Side-chain recognition between a minibinder and a Lactobacillus SLAP domain

Target, a SLAP domain-containing protein from Lactobacillus, possibly a single domain of it: MLDNAKVYRIKGGRFYRIGKNRFVKVGNVEKFTIQINMHATIAGRKNRKVHVSNSNGKHINKYVIAGHNYRFDRKKVIKGEVYYRIANKDQWIKENKLIFK

Starting minibinder, 77 residues: SEFEDYLAGFAIALQQFQEALNKKDEKSASKALKGILFLYNQMENQPGLSKKEKKELNNSRLAIRIVRDAFVEKFNQ

Modelled complex:
Amino acid sequence: MLDNAKVYRIKGGRFYRIGKNRFVKVGNVEKFTIQINMHATIAGRKNRKVHVSNSNGKHINKYVIAGHNYRFDRKKVIKGEVYYRIANKDQWIKENKLIFK
Amino acid sequence: SEFEDYLAGFAIALQQFQEALNKKDEKSASKALKGILFLYNQMENQPGLSKKEKKELNNSRLAIRIVRDAFVEKFNQ
């Protein structure tokens, strides 16, 4: 079972054993997301632009507005930070930039 | 390494948790969560963790917070 899972490194990949000669390819922690439905206000000086990130945590040329409230539909971990995705957009914001009510 | 093996299993358990959560299957989600916690404990207890491994452990710790919060939110009301 998964609480005692063993992983095998074969043919350029990592695999989890599910049977005698049956394997499935392993994903990684940063590909994992949880579906949510949460609202939060962007922290910072009201009306300042706050950069959003792509799914790898890299800033992109898109913004949200501090003091405004947005809906978030996923969260994940990227490089030691929790990120929230703006609903239906590939635009991610660090948890510490959000004010939840 | 043993750490890398546990980490890969941890990632699989996260995916199984996500699938159980999407199906509102509390029994499967609870089982996946127990596996997640077990595998984290195995990783945490490895001696001589490298800087890279410590970063992966920290990512995993944050993922546990996310899944615990999601479990409570989905199944406790």
């Amino acid at each position: 079972m998964l609480d005692n899972a063993k992983v095998y490194r074969i043919k350029g990949g990592r695999f989890y054993r599910i049977g005698k000669n049956r394997f499935v390819k392993v994903g990684n922690v940063e590909k994992f997301t949880i579906q949510i439905n949460m609202h939060a206000t962007i922290a910072g000086r009201k009306n300042r632009k706050v950069h959003v990130s792509n799914s790898n945590g890299k800033h992109i040329n898109k913004y949200v507005i501090a003091g405004h409230n947005y809906r978030f539909d996923r969260k994940k971990v990227i490089k030691g930070e929790v990120y929230y995705r703006i609903a239906n957009k590939d635009q991610w914001i660090k948890e510490n930039k959000l004010i939840f009510k | 390494s043993e750490f890398e093996d546990y980490l890969a299993g941890f990632a699989i358990a996260l995916q199984q948790f996500q699938e159980a959560l999407n199906k509102k299957d509390e029994k499967s989600a609870s089982k996946a969560l127990k596996g997640i916690l077990f595998l984290y404990n195995q990783m945490e207890n490895q001696p001589g963790l490298s800087k890279k491994e410590k970063k992966e452990l920290n990512n995993s710790r944050l993922a546990i917070r996310i899944v615990r919060d999601a479990f409570v939110e989905k199944f406790n009301q």

Binder helix 1 lies along target Tyr16 and the stretch from Val26 to Ile34, with its Glu4 paired to target Arg9. Binder helix 3 also reaches target Phe32 and Ile34, covers the strands and loop from Lys75 to Val82, and makes polar contacts with target Glu30 and Glu95. All structures and binding outcomes here are computed, not measured. Each variant carries swaps in the binder and is compared with the reference, the best design up to that point.

1. The sequence containing Phe38→Tyr is predicted to bind about as tightly as the starting design. On helix 2, phenylalanine only grazes target Asp3, and tyrosine only grazes target Met1, so the added hydroxyl has no evident partner. The salt bridge from binder Glu4 to target Arg9 disappears, while helix 1 gains some packing. The reference stays.

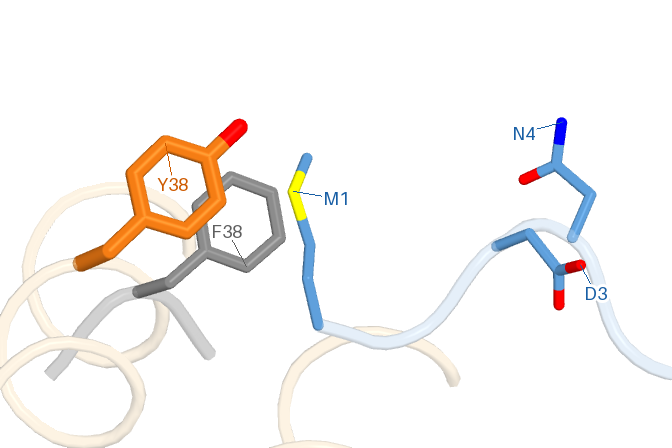
Phe38→Tyr beside target Met1, Asp3 and Asn4, with the old side chain gray, the new one orange and target residues blue. In every panel, a dashed line is a polar contact in that particular model; a bond that most other predictions lack is treated as absent in the text.

2. Under Glu4→Arg/Ala63→Phe/Arg65→Met, predicted affinity falls sharply, and the model cannot place the binder reliably. In the reference, binder Glu4 and Arg65 form salt bridges with target Arg9 and Glu95, and Ala63 sits lightly against target Val29 and Val77. Charge reversal, charge removal and added bulk could each contribute, but their effects cannot be separated.

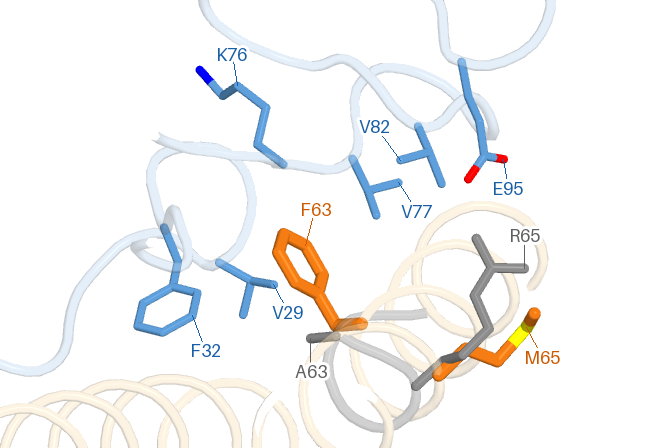
Ala63→Phe and Arg65→Met with target Val29, Phe32, Val77, Val82 and Glu95.

3. Upon Asn59→Trp, the complex is predicted to form far less readily, with no dependable arrangement of the chains. This helix 3 asparagine rests on target Val77 and hydrogen-bonds to target Glu30 and the Gly80 backbone. An indole ring is probably too large for a place that a short amide fills well.

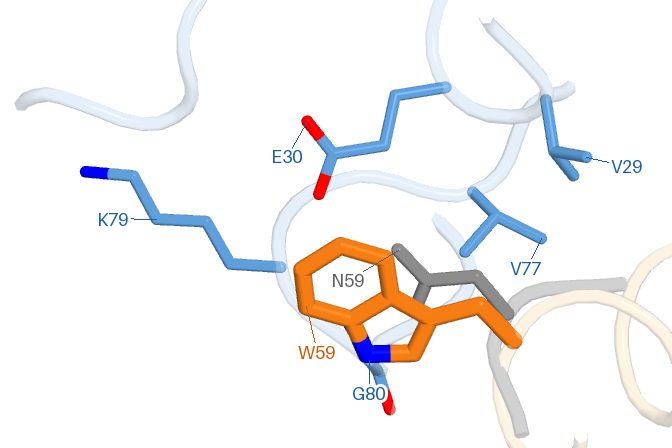
Asn59→Trp among target Val29, Glu30, Val77, Lys79 and Gly80.

4. It would seem that Leu14→Val leaves predicted affinity lower. From helix 1, leucine lies against target Val29 and Phe32, whereas valine only brushes target Phe32, Thr33 and Ile34. The binder shifts, and its Phe10 and Gln18 change partners. Hydrophobicity alone appears insufficient here, since the side chain must also reach the surface.

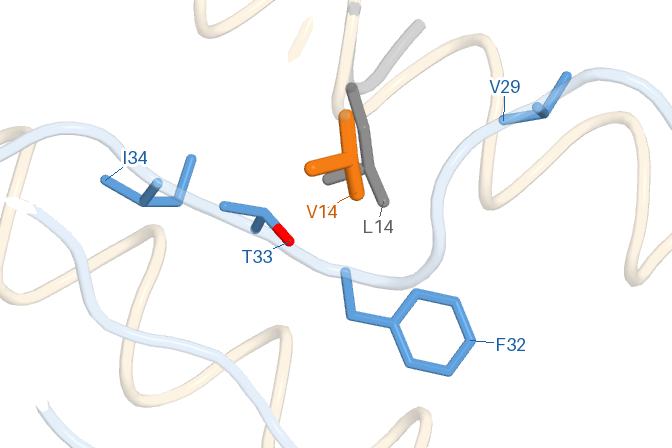
Leu14→Val near target Val29, Phe32, Thr33 and Ile34.

5. The sequence containing Leu14→Gly/Leu21→Ser/Leu39→Glu is predicted to bind far more loosely. Glycine keeps only a trace of contact with target Phe32, serine gives up target Ile34, and glutamate loses a marginal contact with target Leu2. Binder Ala70 also leaves target Ile34. Stripping this nonpolar patch is a plausible cause, and glycine may weaken the helix, though no swap is isolated.

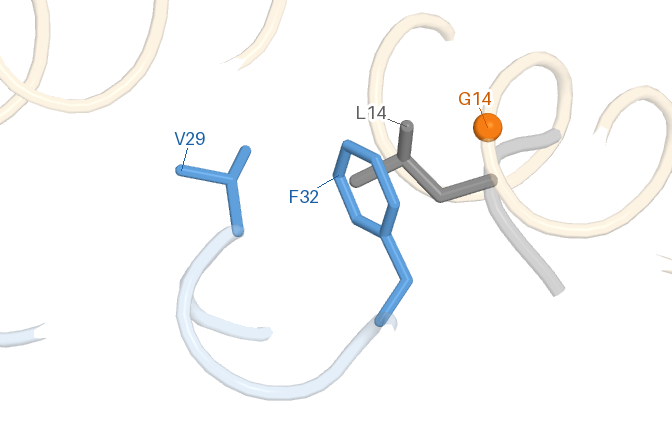
Leu14→Gly opposite target Val29 and Phe32.

6. Under Leu7→Lys, predicted affinity goes down. The helix 1 leucine is only at the edge of target Val29, and lysine finds no lasting partner. The bridge from binder Glu4 to target Arg9 is lost, but that also happens without penalty in variant 1. The contacts therefore do not readily explain the decline.

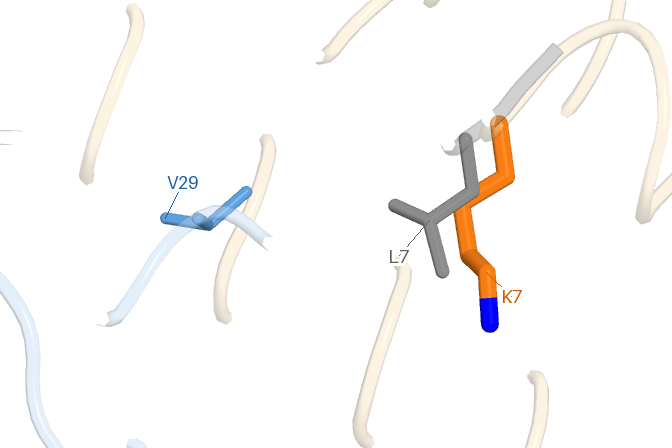
Leu7→Lys near target Val29.

7. Upon Leu14→Arg/Leu21→Asn/Arg65→Ala, the complex is expected to form much less readily, and its geometry becomes uncertain. Charged and polar groups replace the leucines that meet target Val29, Phe32 and Ile34, and alanine cannot pair with target Glu95. Burying arginine against nonpolar residues is generally costly, but the blame may be shared.

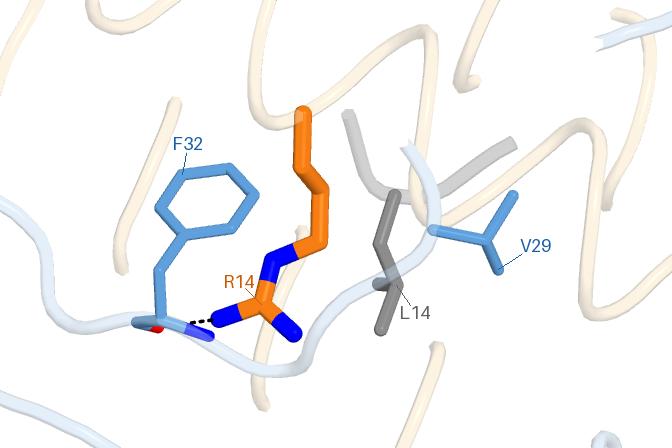
Leu14→Arg facing target Val29 and Phe32.

8. It would seem that Gly9→Gln leaves predicted affinity higher. Glycine, in helix 1, only skims target Leu2, while glutamine extends toward target Leu2, Asp3, Ala5 and Tyr16. These contacts are all light, so part of the benefit may come from glutamine's greater preference for a helix. This variant becomes the reference.

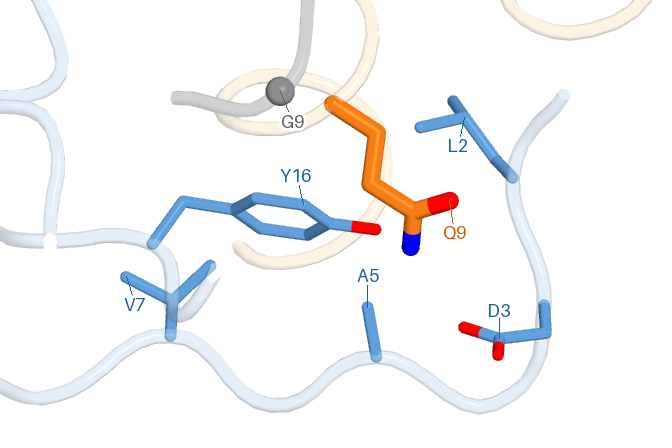
Gly9→Gln with target Leu2, Asp3, Ala5, Val7 and Tyr16.

9. The sequence containing Ala8→Val is predicted to bind more loosely than the new reference. Alanine sits against target Val26, and valine adds target Val7 and Tyr16. The wider contact brings no benefit, perhaps because a β-branched side chain crowds this close approach or suits helix 1 less well.

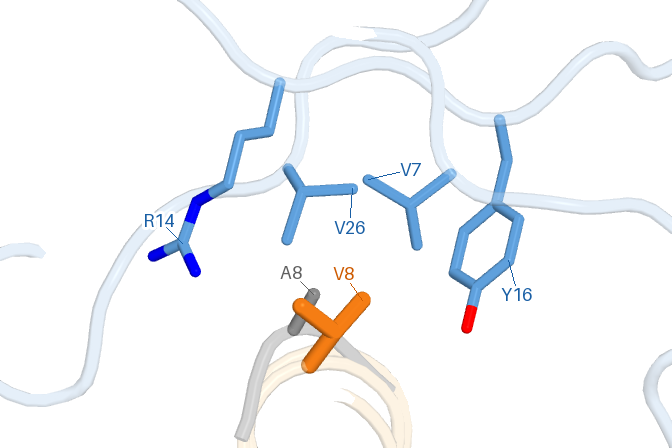
Ala8→Val among target Val7, Arg14, Tyr16 and Val26.

10. Under Glu4→Lys/Leu14→Ala/Asn59→Tyr, predicted affinity drops steeply, and no trustworthy binding mode emerges. Lysine puts a positive charge where glutamate pairs with target Arg9, alanine shortens the side chain that meets target Phe32, and tyrosine brings a ring to the site by target Glu30. The latter two echo variants 4 and 3, without establishing which matters here.

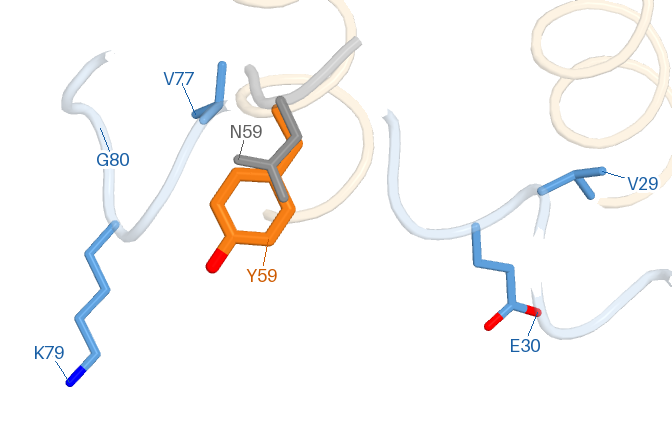
Asn59→Tyr with target Val29, Glu30, Val77, Lys79 and Gly80.

11. Upon Ile12→Val, the complex is predicted to form about as readily. The shorter helix 1 side chain keeps isoleucine's contacts with target Tyr16 and Val26 and also meets target Leu2. Binder Glu4 again parts from target Arg9. Either branched residue seems adequate, and the reference keeps isoleucine.

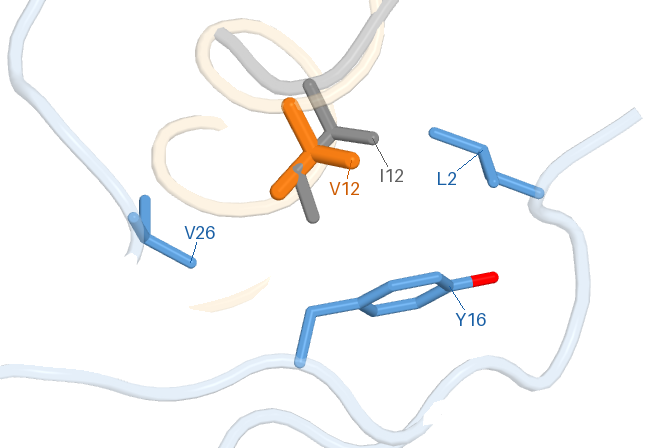
Ile12→Val against target Leu2, Tyr16 and Val26.

12. It would seem that Leu62→Arg leaves predicted affinity lower. This helix 3 leucine nestles against target Val77, Gly80, Glu81 and Val82. Arginine retains Val77 and Gly80 and hydrogen-bonds to the Gly80 backbone, but gives up Glu81 and Val82. Neither that bond nor a new one from binder Gln9 to target Tyr16 appears to repay the lost fit.

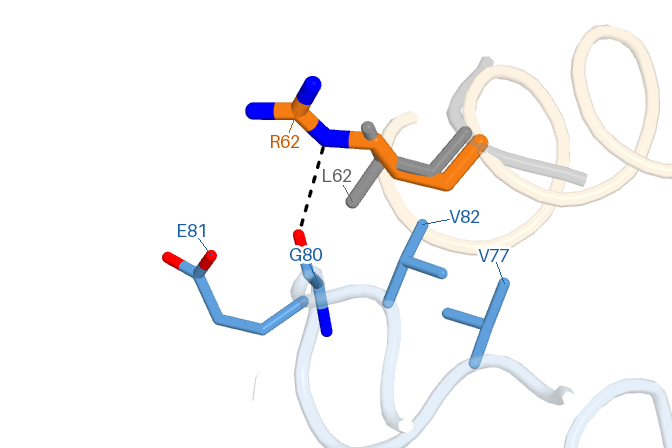
Leu62→Arg with target Val77, Gly80, Glu81 and Val82.

13. The sequence containing Asn58→Asp/Asn59→His/Asp69→Gln is predicted to bind much more loosely, and the binder's placement is unresolved. In the reference, binder Asn58 and Asp69 make only glancing contact with target Gly80 and Lys75. Asn59 is far more engaged, so a ring there is the natural suspect, although the charge changes on helix 3 may also matter.

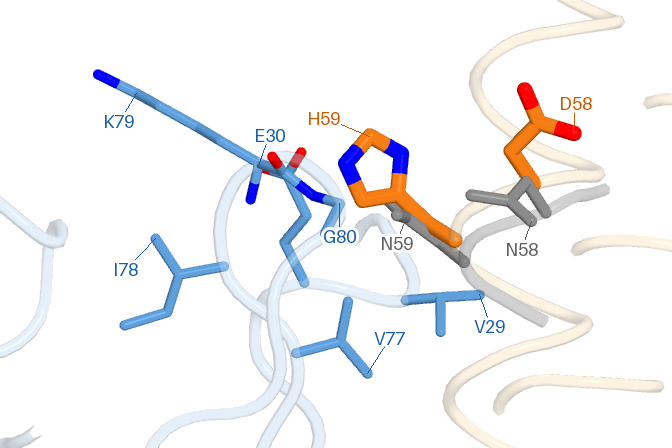
Asn59→His and Asn58→Asp near target Glu30, Val77, Lys79 and Gly80.

14. Under Gln9→Val/Gln18→Ile/Leu62→Phe, predicted affinity goes down greatly, leaving no credible model of the complex. Valine replaces the glutamine near target Tyr16, isoleucine cannot reproduce the hydrogen bond to the target Thr33 backbone, and phenylalanine presents a rigid ring where leucine fits against target Val77 and Val82. Any of these could be responsible.

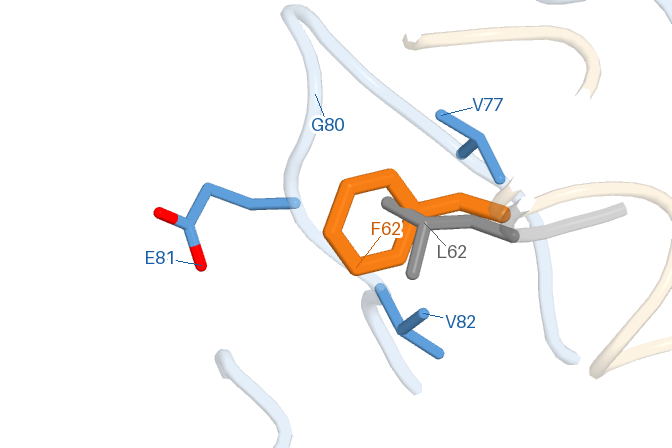
Leu62→Phe beside target Val77, Gly80, Glu81 and Val82.

15. Upon Ala11→Ile, the complex is expected to form about as readily as before. Both side chains lean from helix 1 onto target Asn28. Binder Ala8 gains contact with target Tyr16, while binder Leu14 loses target Val29. There is apparently room for a larger residue, without a clear benefit, and the reference is unchanged.

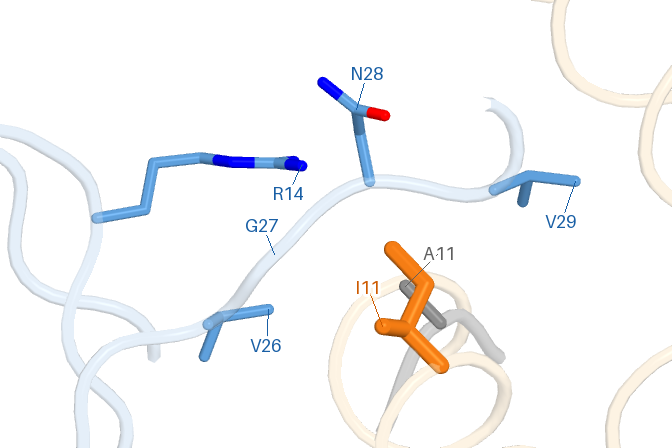
Ala11→Ile with target Arg14, Val26, Gly27, Asn28 and Val29.

16. It would seem that Asn59→Asp leaves predicted affinity about where it was. Aspartate keeps the contact with target Val77 and the hydrogen bond to the Gly80 backbone. It trades the bond to target Glu30 for a nearby like charge, perhaps offset by new contact with target Lys79. Set beside the ring substitutions, this suggests that size matters more than charge here. Asparagine stays.

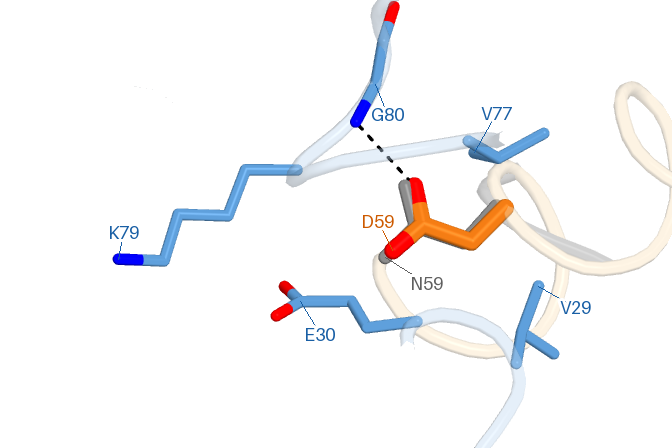
Asn59→Asp among target Val29, Glu30, Val77, Lys79 and Gly80.

17. The sequence containing Ala11→Ile/Leu21→Tyr/Asn58→His is predicted to bind more tightly. Isoleucine now spans target Val26, Gly27 and Asn28. Tyrosine turns the reference's faint contact with target Ile34 into firm packing and hydrogen-bonds to the Gln35 backbone. Histidine lies against target Gly80 and bonds to its backbone, where asparagine only came close. Since Ala11→Ile alone is neutral, the gain probably involves one or both of the other swaps. The whole set is carried forward as the reference.

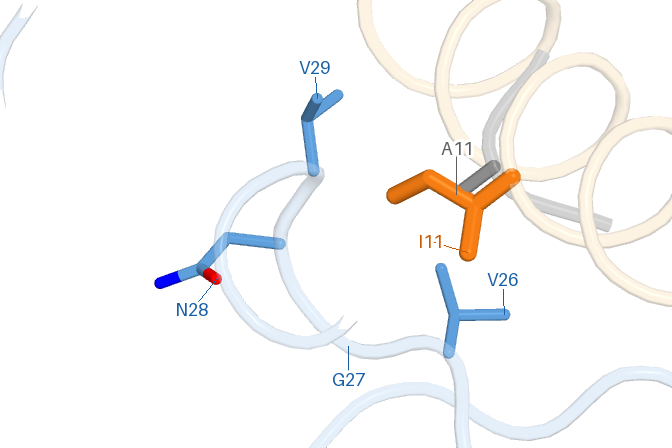
Ala11→Ile along target Val26, Gly27, Asn28 and Val29.

18. Under Leu39→Phe, predicted affinity holds roughly steady. Neither side chain at this helix 2 position keeps up any contact with the target, so the ring adds nothing to the interface. The bridge from binder Glu4 to target Arg9 lapses once more without evident cost, and the reference stands.

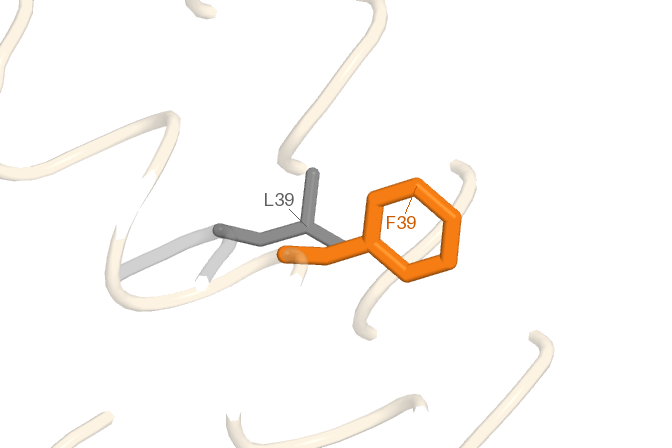
Leu39→Phe, with no target residue close enough to be drawn.

The best design overall is variant 17, which carries Gly9→Gln/Ala11→Ile/Leu21→Tyr/Asn58→His relative to the start. It is predicted to bind far better than the starting design, and its interface is modelled with confidence.

Final minibinder: SEFEDYLAQFIIALQQFQEAYNKKDEKSASKALKGILFLYNQMENQPGLSKKEKKELHNSRLAIRIVRDAFVEKFNQ

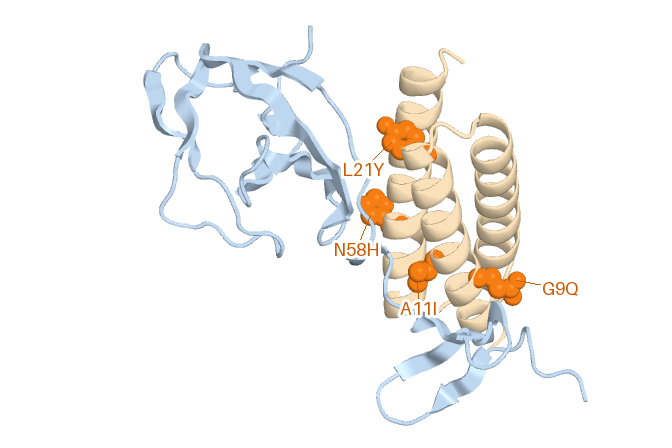
The whole final complex, with the target pale blue, the binder pale orange and side chains that differ from the start as orange spheres.

The predictions favor a binder that covers the target's nonpolar patches with well-sized side chains on helices 1 and 3. Binder position 14 prefers leucine to valine against target Phe32, and position 62 prefers leucine to arginine against target Val77 and Val82. Binder Phe10, Phe17, Ile66, Val67 and Ala70 complete the cover of target Val29, Phe32 and Ile34, though none is varied here. Near target Tyr16 and Val26, the binder does better with alanine than valine at 8 and with glutamine than glycine at 9, and accepts isoleucine or valine at 12.

Polar recognition rests largely on the target's exposed backbone. Binder position 59 suits a short polar residue, asparagine or aspartate, bonded to target Gly80. Binder Tyr21 and His58, favored as a set with Ile11, combine packing with backbone hydrogen bonds at target Gln35 and Gly80. Binder Gln18 and Arg65, which engage target Thr33 and Glu95, are prudent to keep, although neither is tested alone. The salt bridge at binder Glu4 seems dispensable, and the aromatic swaps on helix 2 make little difference.

The predictions argue against rings at binder position 59, shortening at 14, and positive charge at 7 or 62. Added contacts appear to help only when the existing fit is preserved.